# Tuning a minibinder against Mucilaginibacter PorP/SprF

The target was PorP/SprF, a membrane protein of the type IX secretion system from Mucilaginibacter. Its binding site spanned strands, loops and helices, mixing aromatic side chains with charged ones.

Target sequence, possibly one domain of the protein: MTTFFRYITVINILILSSVHMQVNAQQFFSYTQYMNNLTPLNSAYSLLDKNASLSALLRKQWNGIKDGSPTTFIFNGNMPIESMNAAAGITVLNDQFFVEHLTEINGFFAKGIQLSDKQFLGVSINAGIRRYVANYSSLDPNDPVFRNDVRDNKPNVGFGIMLYSPDQYYFGVSVPELSIRDLGNASVQTADFFRNHYNFAAAYLFGKEEDDVRAKPAFLATHTKGVPFIADMSMSVYVRNTVGVGFNYRTNNEMAGILSVNSDLLKLGYSYQFGTASNNVGGRLGNASHEITLTYRFGSDLLKRSVL

Starting binder, 64 residues in three helices: MKEILRAKVMYSKQLPHDDRATWYVSREVFLNRLEELKDIDLSDEEVEELAKKMKEKVEKRLNS

The two are predicted to dock like this:
Amino acid sequence: MTTFFRYITVINILILSSVHMQVNAQQFFSYTQYMNNLTPLNSAYSLLDKNASLSALLRKQWNGIKDGSPTTFIFNGNMPIESMNAAAGITVLNDQFFVEHLTEINGFFAKGIQLSDKQFLGVSINAGIRRYVANYSSLDPNDPVFRNDVRDNKPNVGFGIMLYSPDQYYFGVSVPELSIRDLGNASVQTADFFRNHYNFAAAYLFGKEEDDVRAKPAFLATHTKGVPFIADMSMSVYVRNTVGVGFNYRTNNEMAGILSVNSDLLKLGYSYQFGTASNNVGGRLGNASHEITLTYRFGSDLLKRSVL
Amino acid sequence: MKEILRAKVMYSKQLPHDDRATWYVSREVFLNRLEELKDIDLSDEEVEELAKKMKEKVEKRLNS
């Protein structure tokens, strides 16, 4: 026990030391509640729950623009394929900023491979389409700058890898988007397919299912080309695997409080994220972000949901 | 406000629209300037120059 607390203390000191590098990019990264649903970032996470589920997430960032504030909607439907130790499903992302929309629809397939009694290696692929829409004419159709709308489509392919132990831990790497912008020119073949967006995620769930109180530290690191490196560090505490209270720190000087209620049928989450630096763009704009998640689980045999 | 939105649209139309990195960087570059410039009256020439500078900043970050 004492040695374990020393590890946790050293890890926390190392994390705090590494976050002194200030990052000014506030609006860049996705949703807050990665610790409650990782499937949108790494589809191999869908292997952890043996029940089918539907998840929805709505995030709204305040930035001082009425009706133009960044809004994110994420949906994923996960279907287990028990005979193959696999899962399949759909992820939809819609990210909106004033009259511009970026929408992705992906199908995914994930396969679990048993490594030992309690350790599994999950691999996943996703493929789909990304659509950009800008309804500029809705701003002022008589202005030459706003007169013409934009619509673009592009295929998307990605993959994920995850080492996991049910109800205990996971860590994984994902590339949700490979760069395929220019297939007819050497730029795609000579480009770094993996430079656009990387995720690394890990969590460890302390305690046993029958314990009254369990703790879950979680970590997300994101690299996106053109954006400074961002890391998220959270701690969640669960009472009887039902009520969860958590905190998150993001290295762009954002913090969040997270509340969750978990049952075998439903999982509900709310988070409030805000900036902490006075000269940070997000802090100056009052960049509070609200995020609601809802997961509905179903099937003929509704198994107990892990809070991992 | 209308003038900074004109600059945003002008530079957004000159960027590839179909990947996440461009989406996020373009939005960030705009938001970083919004509070300073939303209430300033800009001439058409100043709007064009702002759009050019914002586009160059997006391209520099995406090619770094």

All structures and binding effects here were model predictions, and experiments might show otherwise. Each round applied script-chosen changes to the incumbent, the best design so far.

## Round 1: H17R+R27M+R61W

In the computational screen, H17R+R27M+R61W was predicted to weaken binding sharply. Binder R27 had formed a salt bridge with target D95, while binder H17 lay against target Y132 and V150, and binder R61 hydrogen-bonded to the target's G226 backbone. The variant could not be placed reliably. Losing the charge pair was one plausible cause, though no change was isolated.

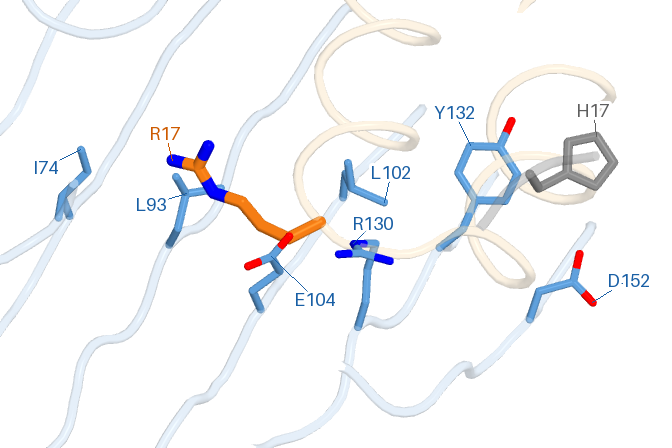
H17R overlaid on the earlier pose, with the old side chain gray, the new one orange, and target residues including R130, Y132 and D152 blue. These views use one predicted model apiece and draw its polar contacts as dashes; the discussion ignores those that don't recur across predictions.

## Round 2: K13W

Binding-wise, the K13W variant was predicted to be severely impaired. In the binder's first helix, K13 had rested on target Y136 and hydrogen-bonded to the backbone of target V145 and N148. No dependable complex emerged, perhaps because a rigid aromatic ring fitted poorly where a flexible lysine had reached.

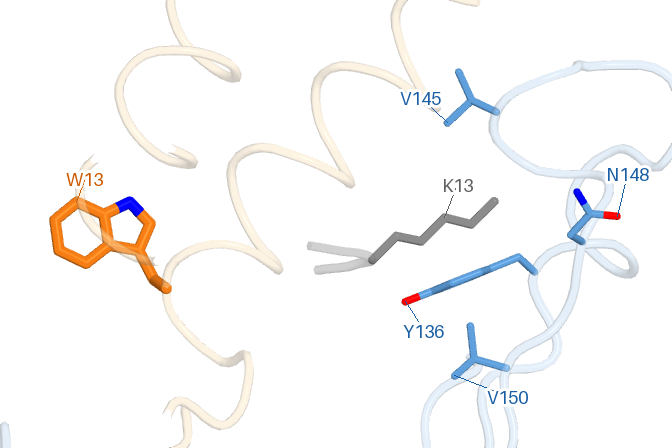
K13W overlaid on the earlier pose near target Y136, V145, N148 and V150.

## Round 3: D18P

In the model, D18P rendered the binder stickier toward the target, and the variant became the incumbent. This loop position kept its backbone hydrogen bond to target R130 but moved its packing from target K154 to Y132. Neighboring binder H17 left target Y132 for N153 and K154. Proline restricts the backbone and may have steadied this particular loop arrangement.

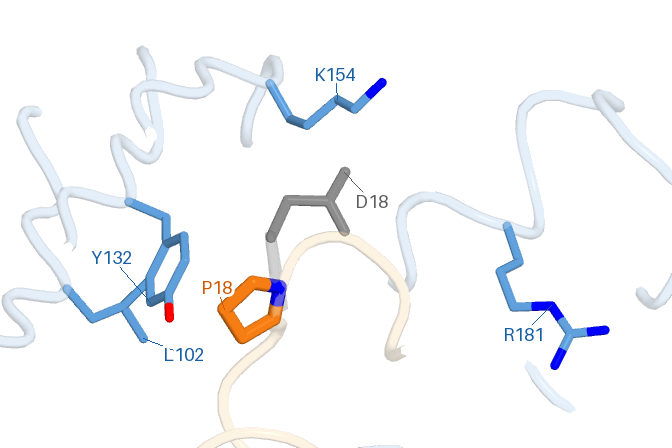
D18P beside target L102, Y132, K154 and R181.

## Round 4: R6K+S12Y+H17F+L31V

Predicted binding with R6K+S12Y+H17F+L31V worsened greatly. Binder K6 preserved the salt bridge to target D143, binder Y12 only grazed the surface, and binder V31 added contact with target W62 and V281. Binder F17, however, gave up histidine's hydrogen bonds to target R130 and D152, and binder R20 lost its backbone hydrogen bond to target E177. Those losses may have contributed, but the contacts singled out no culprit.

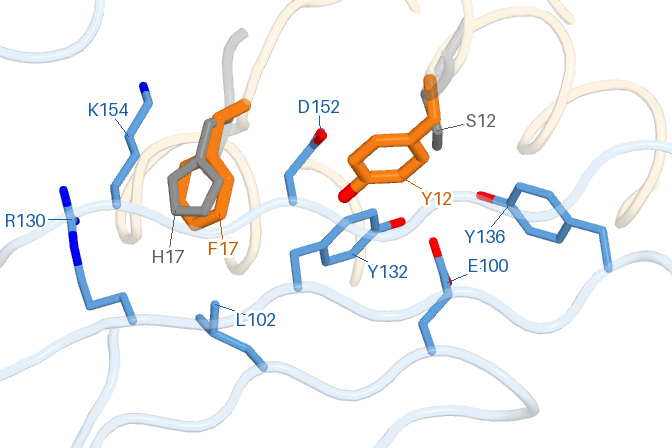
H17F and S12Y among target E100, R130, Y132, Y136 and D152.

## Round 5: H17Y+V25P+E35I+R61T

Status of H17Y+V25P+E35I+R61T: predicted affinity fell far below the incumbent's. Binder H17 had hydrogen-bonded to target R130 and D152, and binder E35 had paired with target R284, whereas binder V25 and R61 were peripheral. The new binding mode was uncertain. Proline could have distorted the second helix, and isoleucine could not supply the glutamate's charge.

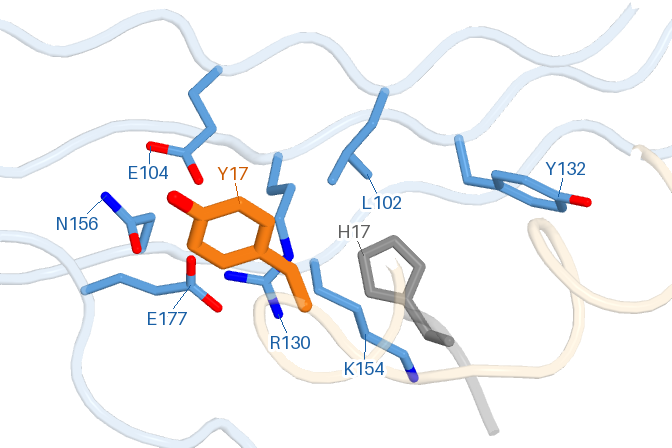
H17Y overlaid on the earlier pose near target R130, Y132 and K154.

## Round 6: W23K

As a result of W23K, much of the computed affinity was lost. From the binder's second helix, W23 had hydrogen-bonded to target D95 and nestled among target Q96, F97, E100, H101, L102 and Y132. The lysine variant had no trustworthy placement. Despite the nearby acids, a positive charge apparently could not replace the broad indole surface.

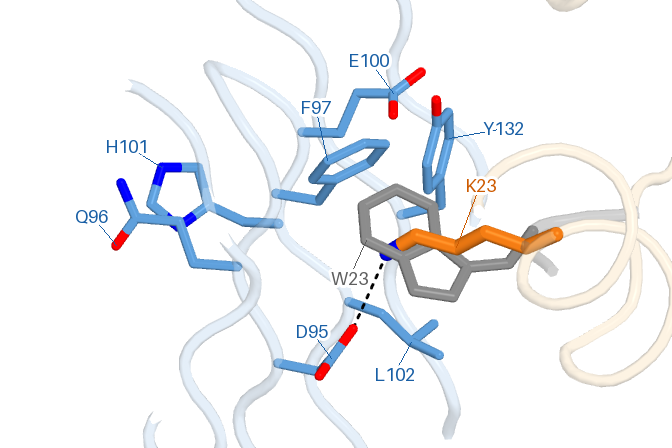
W23K with target D95, F97, E100, L102 and Y132.

## Round 7: R6N+P18F+D19F+R20K

The screen predicted that R6N+P18F+D19F+R20K would weaken binding drastically. Binder R6 had formed a salt bridge with target D143, as had binder R20 with target E104 and E177. With no reliable complex to inspect, the cause stayed open. Neutralizing binder position 6 or crowding the loop with phenylalanines may have outweighed any relief of repulsion between binder D19 and target E177.

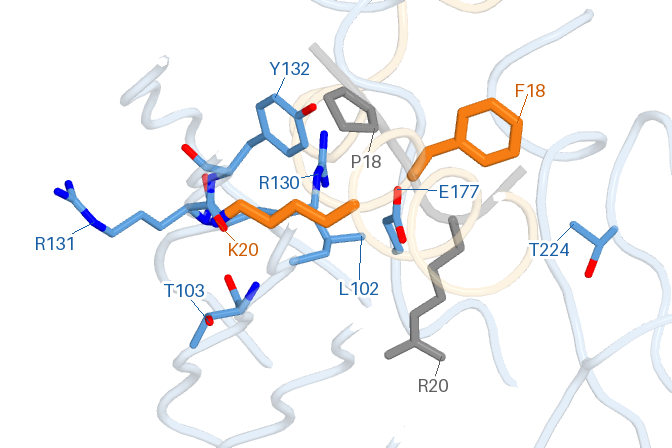
R20K and P18F overlaid on the earlier pose near target R130, Y132 and E177.

## Round 8: R20T+L31I+R61I

For binding, the R20T+L31I+R61I variant was modelled as improved, and all three changes were carried forward. Binder T20 traded arginine's salt bridges for hydrogen bonds to target R130 and E177 and packing against target F28. Binder I31 kept target F97 and added W62, P70 and V281, while binder I61, in the third helix, met target A25.

The binder also shifted, bringing its Y24 against target Q26 and Q27 and letting its W23 hydrogen-bond to target E100. A snugger seat for the second helix was a plausible explanation, with credit belonging to the set.

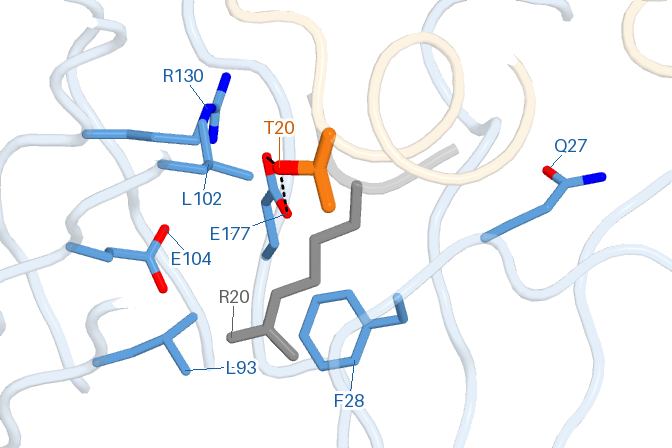
R20T among target F28, E104, R130 and E177.

## Round 9: K2N+Y24P+K60E+L62K

As modelled, K2N+Y24P+K60E+L62K made the binder far less sticky. Binder Y24 had lain along target Q26 through F29 and hydrogen-bonded to target D95, and binder K2 had paired with target D140. Binder K60 had no lasting contact, and binder L62 reached target R195 through its backbone. The variant found no convincing orientation, possibly because proline both removed the aromatic ring and disturbed the helix.

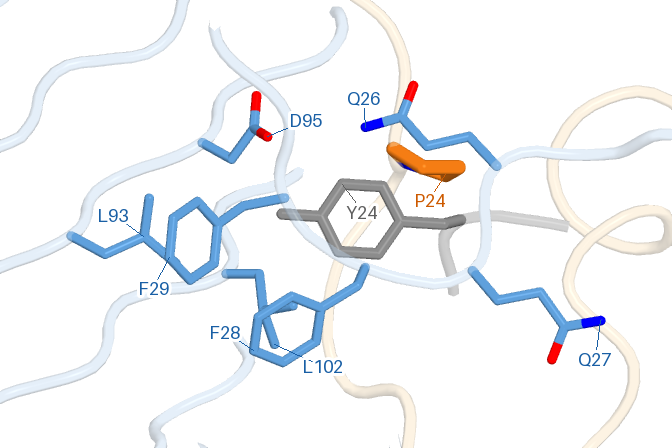
Y24P overlaid on the earlier pose near target Q26, Q27, F28, F29 and D95.

## Round 10: L5G+E28D+E35D

Computed binding with L5G+E28D+E35D worsened steeply. Binder L5 had touched target F98, and binder E35 target L285. Binder E28 had sat against target A25 and W62, hydrogen-bonding to the target's Q26 backbone. The new contacts could not be established, but every change shortened a side chain, suggesting lost reach, and glycine may also have loosened the first helix.

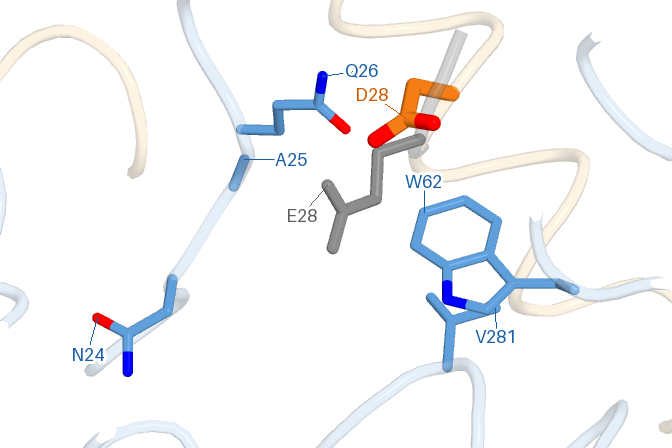
E28D overlaid on the earlier pose near target A25, Q26 and W62.

## Round 11: M10W

Status of M10W: predicted affinity diminished relative to the incumbent. In the binder's first helix, M10 had leaned on target V145, which the larger tryptophan merely brushed. The ring may have been awkward to accommodate, though this small difference in contact did not fully explain the result.

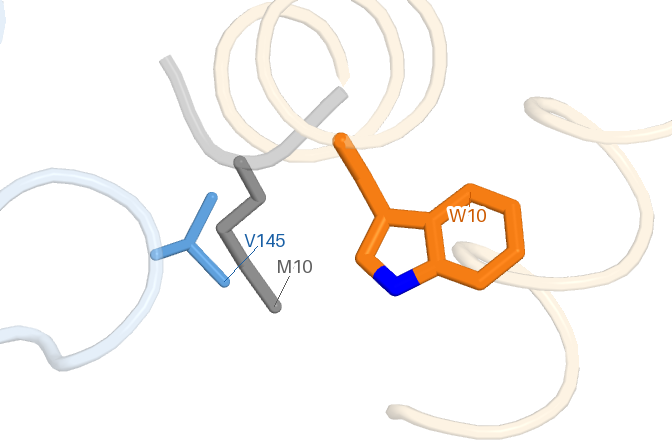
M10W beside target V145.

## Round 12: K8R+M10L+H17I+P18D

As a result of K8R+M10L+H17I+P18D, predicted affinity was gained, giving a new incumbent. Binder R8 retained the salt bridge to target E100 and added packing on target F97. Binder I17 stayed against target Y132, while binder L10 made no persistent contact. The pose shifted, bringing binder M1 to target F98 and binder L5 to target L139 and F146, as binder K13 largely disengaged.

The restored binder D18 kept the backbone bond to target R130, despite sitting near the like charges of target D152 and D182. Extra nonpolar packing along the first helix may have outweighed these costs.

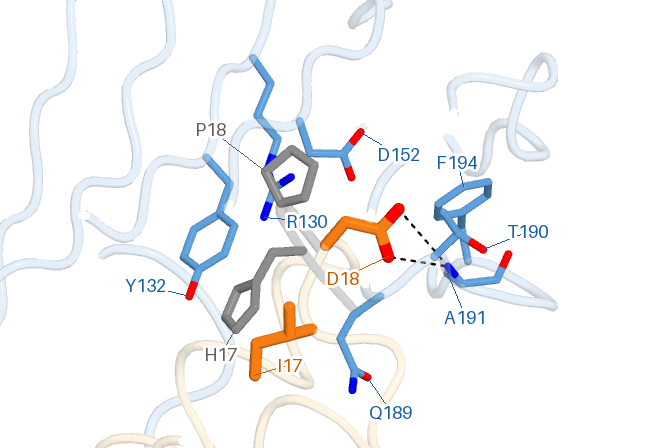
P18D and H17I with target R130, Y132, D152 and Q189.

## Round 13: E28F

In the screen, E28F was predicted to weaken binding substantially. Phenylalanine could not reproduce the hydrogen bond from binder E28 to the target's Q26 backbone, and no credible complex formed. Together with the earlier E28D combination, this suggested that both glutamate's length and its polar tip mattered beside target A25 and W62.

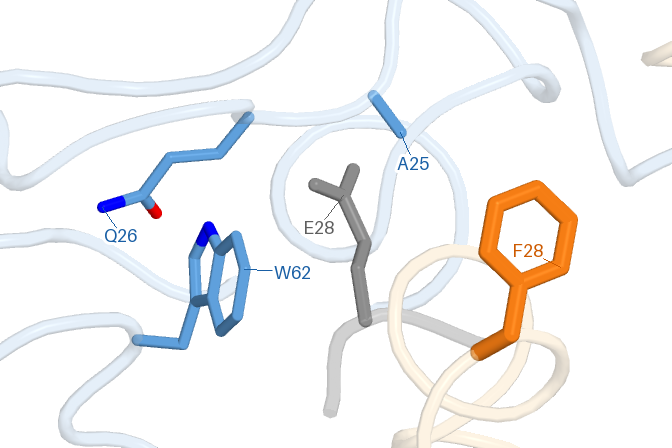
E28F overlaid on the earlier pose near target A25, Q26 and W62.

## Round 14: K2I+K13Y+R27V+E46D

In binding terms, the K2I+K13Y+R27V+E46D variant was predicted to be heavily impaired. Binder R27 had paired with target D95, hydrogen-bonded to target Q26 and Q61, and lain against target P70 and F97. Binder K2 had paired with target D140, whereas binder K13 and E46 made little or no contact. The variant's placement was unresolved, but losing those charged partnerships seemed a likely cause.

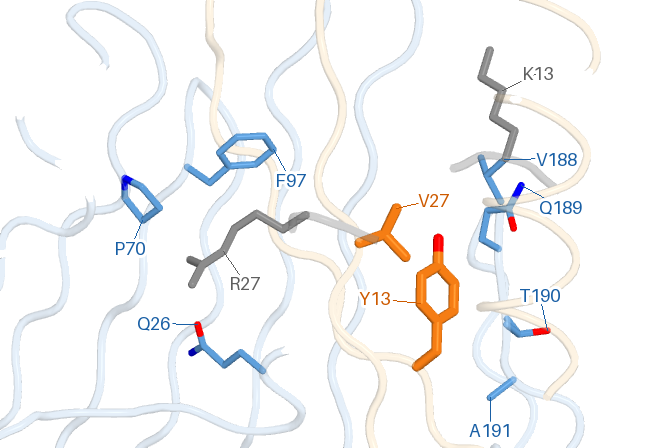
R27V and K13Y overlaid on the earlier pose near target Q26, P70, F97 and Q189.

## The final design and what the target favored

The best design came from round 12 and was predicted to bind far better than the start. It carried K8R+M10L+H17I+R20T+L31I+R61I, with position 18 back at aspartate.

Final sequence: MKEILRARVLYSKQLPIDDTATWYVSREVFINRLEELKDIDLSDEEVEELAKKMKEKVEKILNS

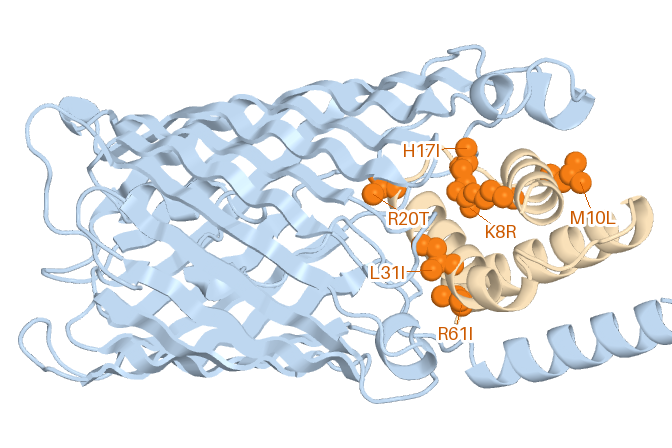
The whole final complex, with the target pale blue, the binder pale orange, and side chains differing from the start as orange spheres.

The predictions favored an interface built around the binder's second helix. Single changes supported a broad aromatic at binder 23, against target F97, L102 and Y132, and a hydrogen-bonding glutamate at binder 28. Combined changes pointed less firmly to tyrosine at binder 24 and arginine at 27, both engaging target D95, along with a small polar residue at binder 20 and a branched hydrophobe at 31.

In the first helix, the favored design matched binder K2, R6 and R8 with target D140, D143 and E100, and placed nonpolar binder L5 and V9 against target F146. The binder's loop held target R130 through its backbone, with either proline or aspartate at 18. The predictions disfavored bulky aromatics at binder 10, 13 and 28, as well as combinations that put proline in the second helix, removed the charge at 27, or shortened the side chains at 5, 28 and 35 together.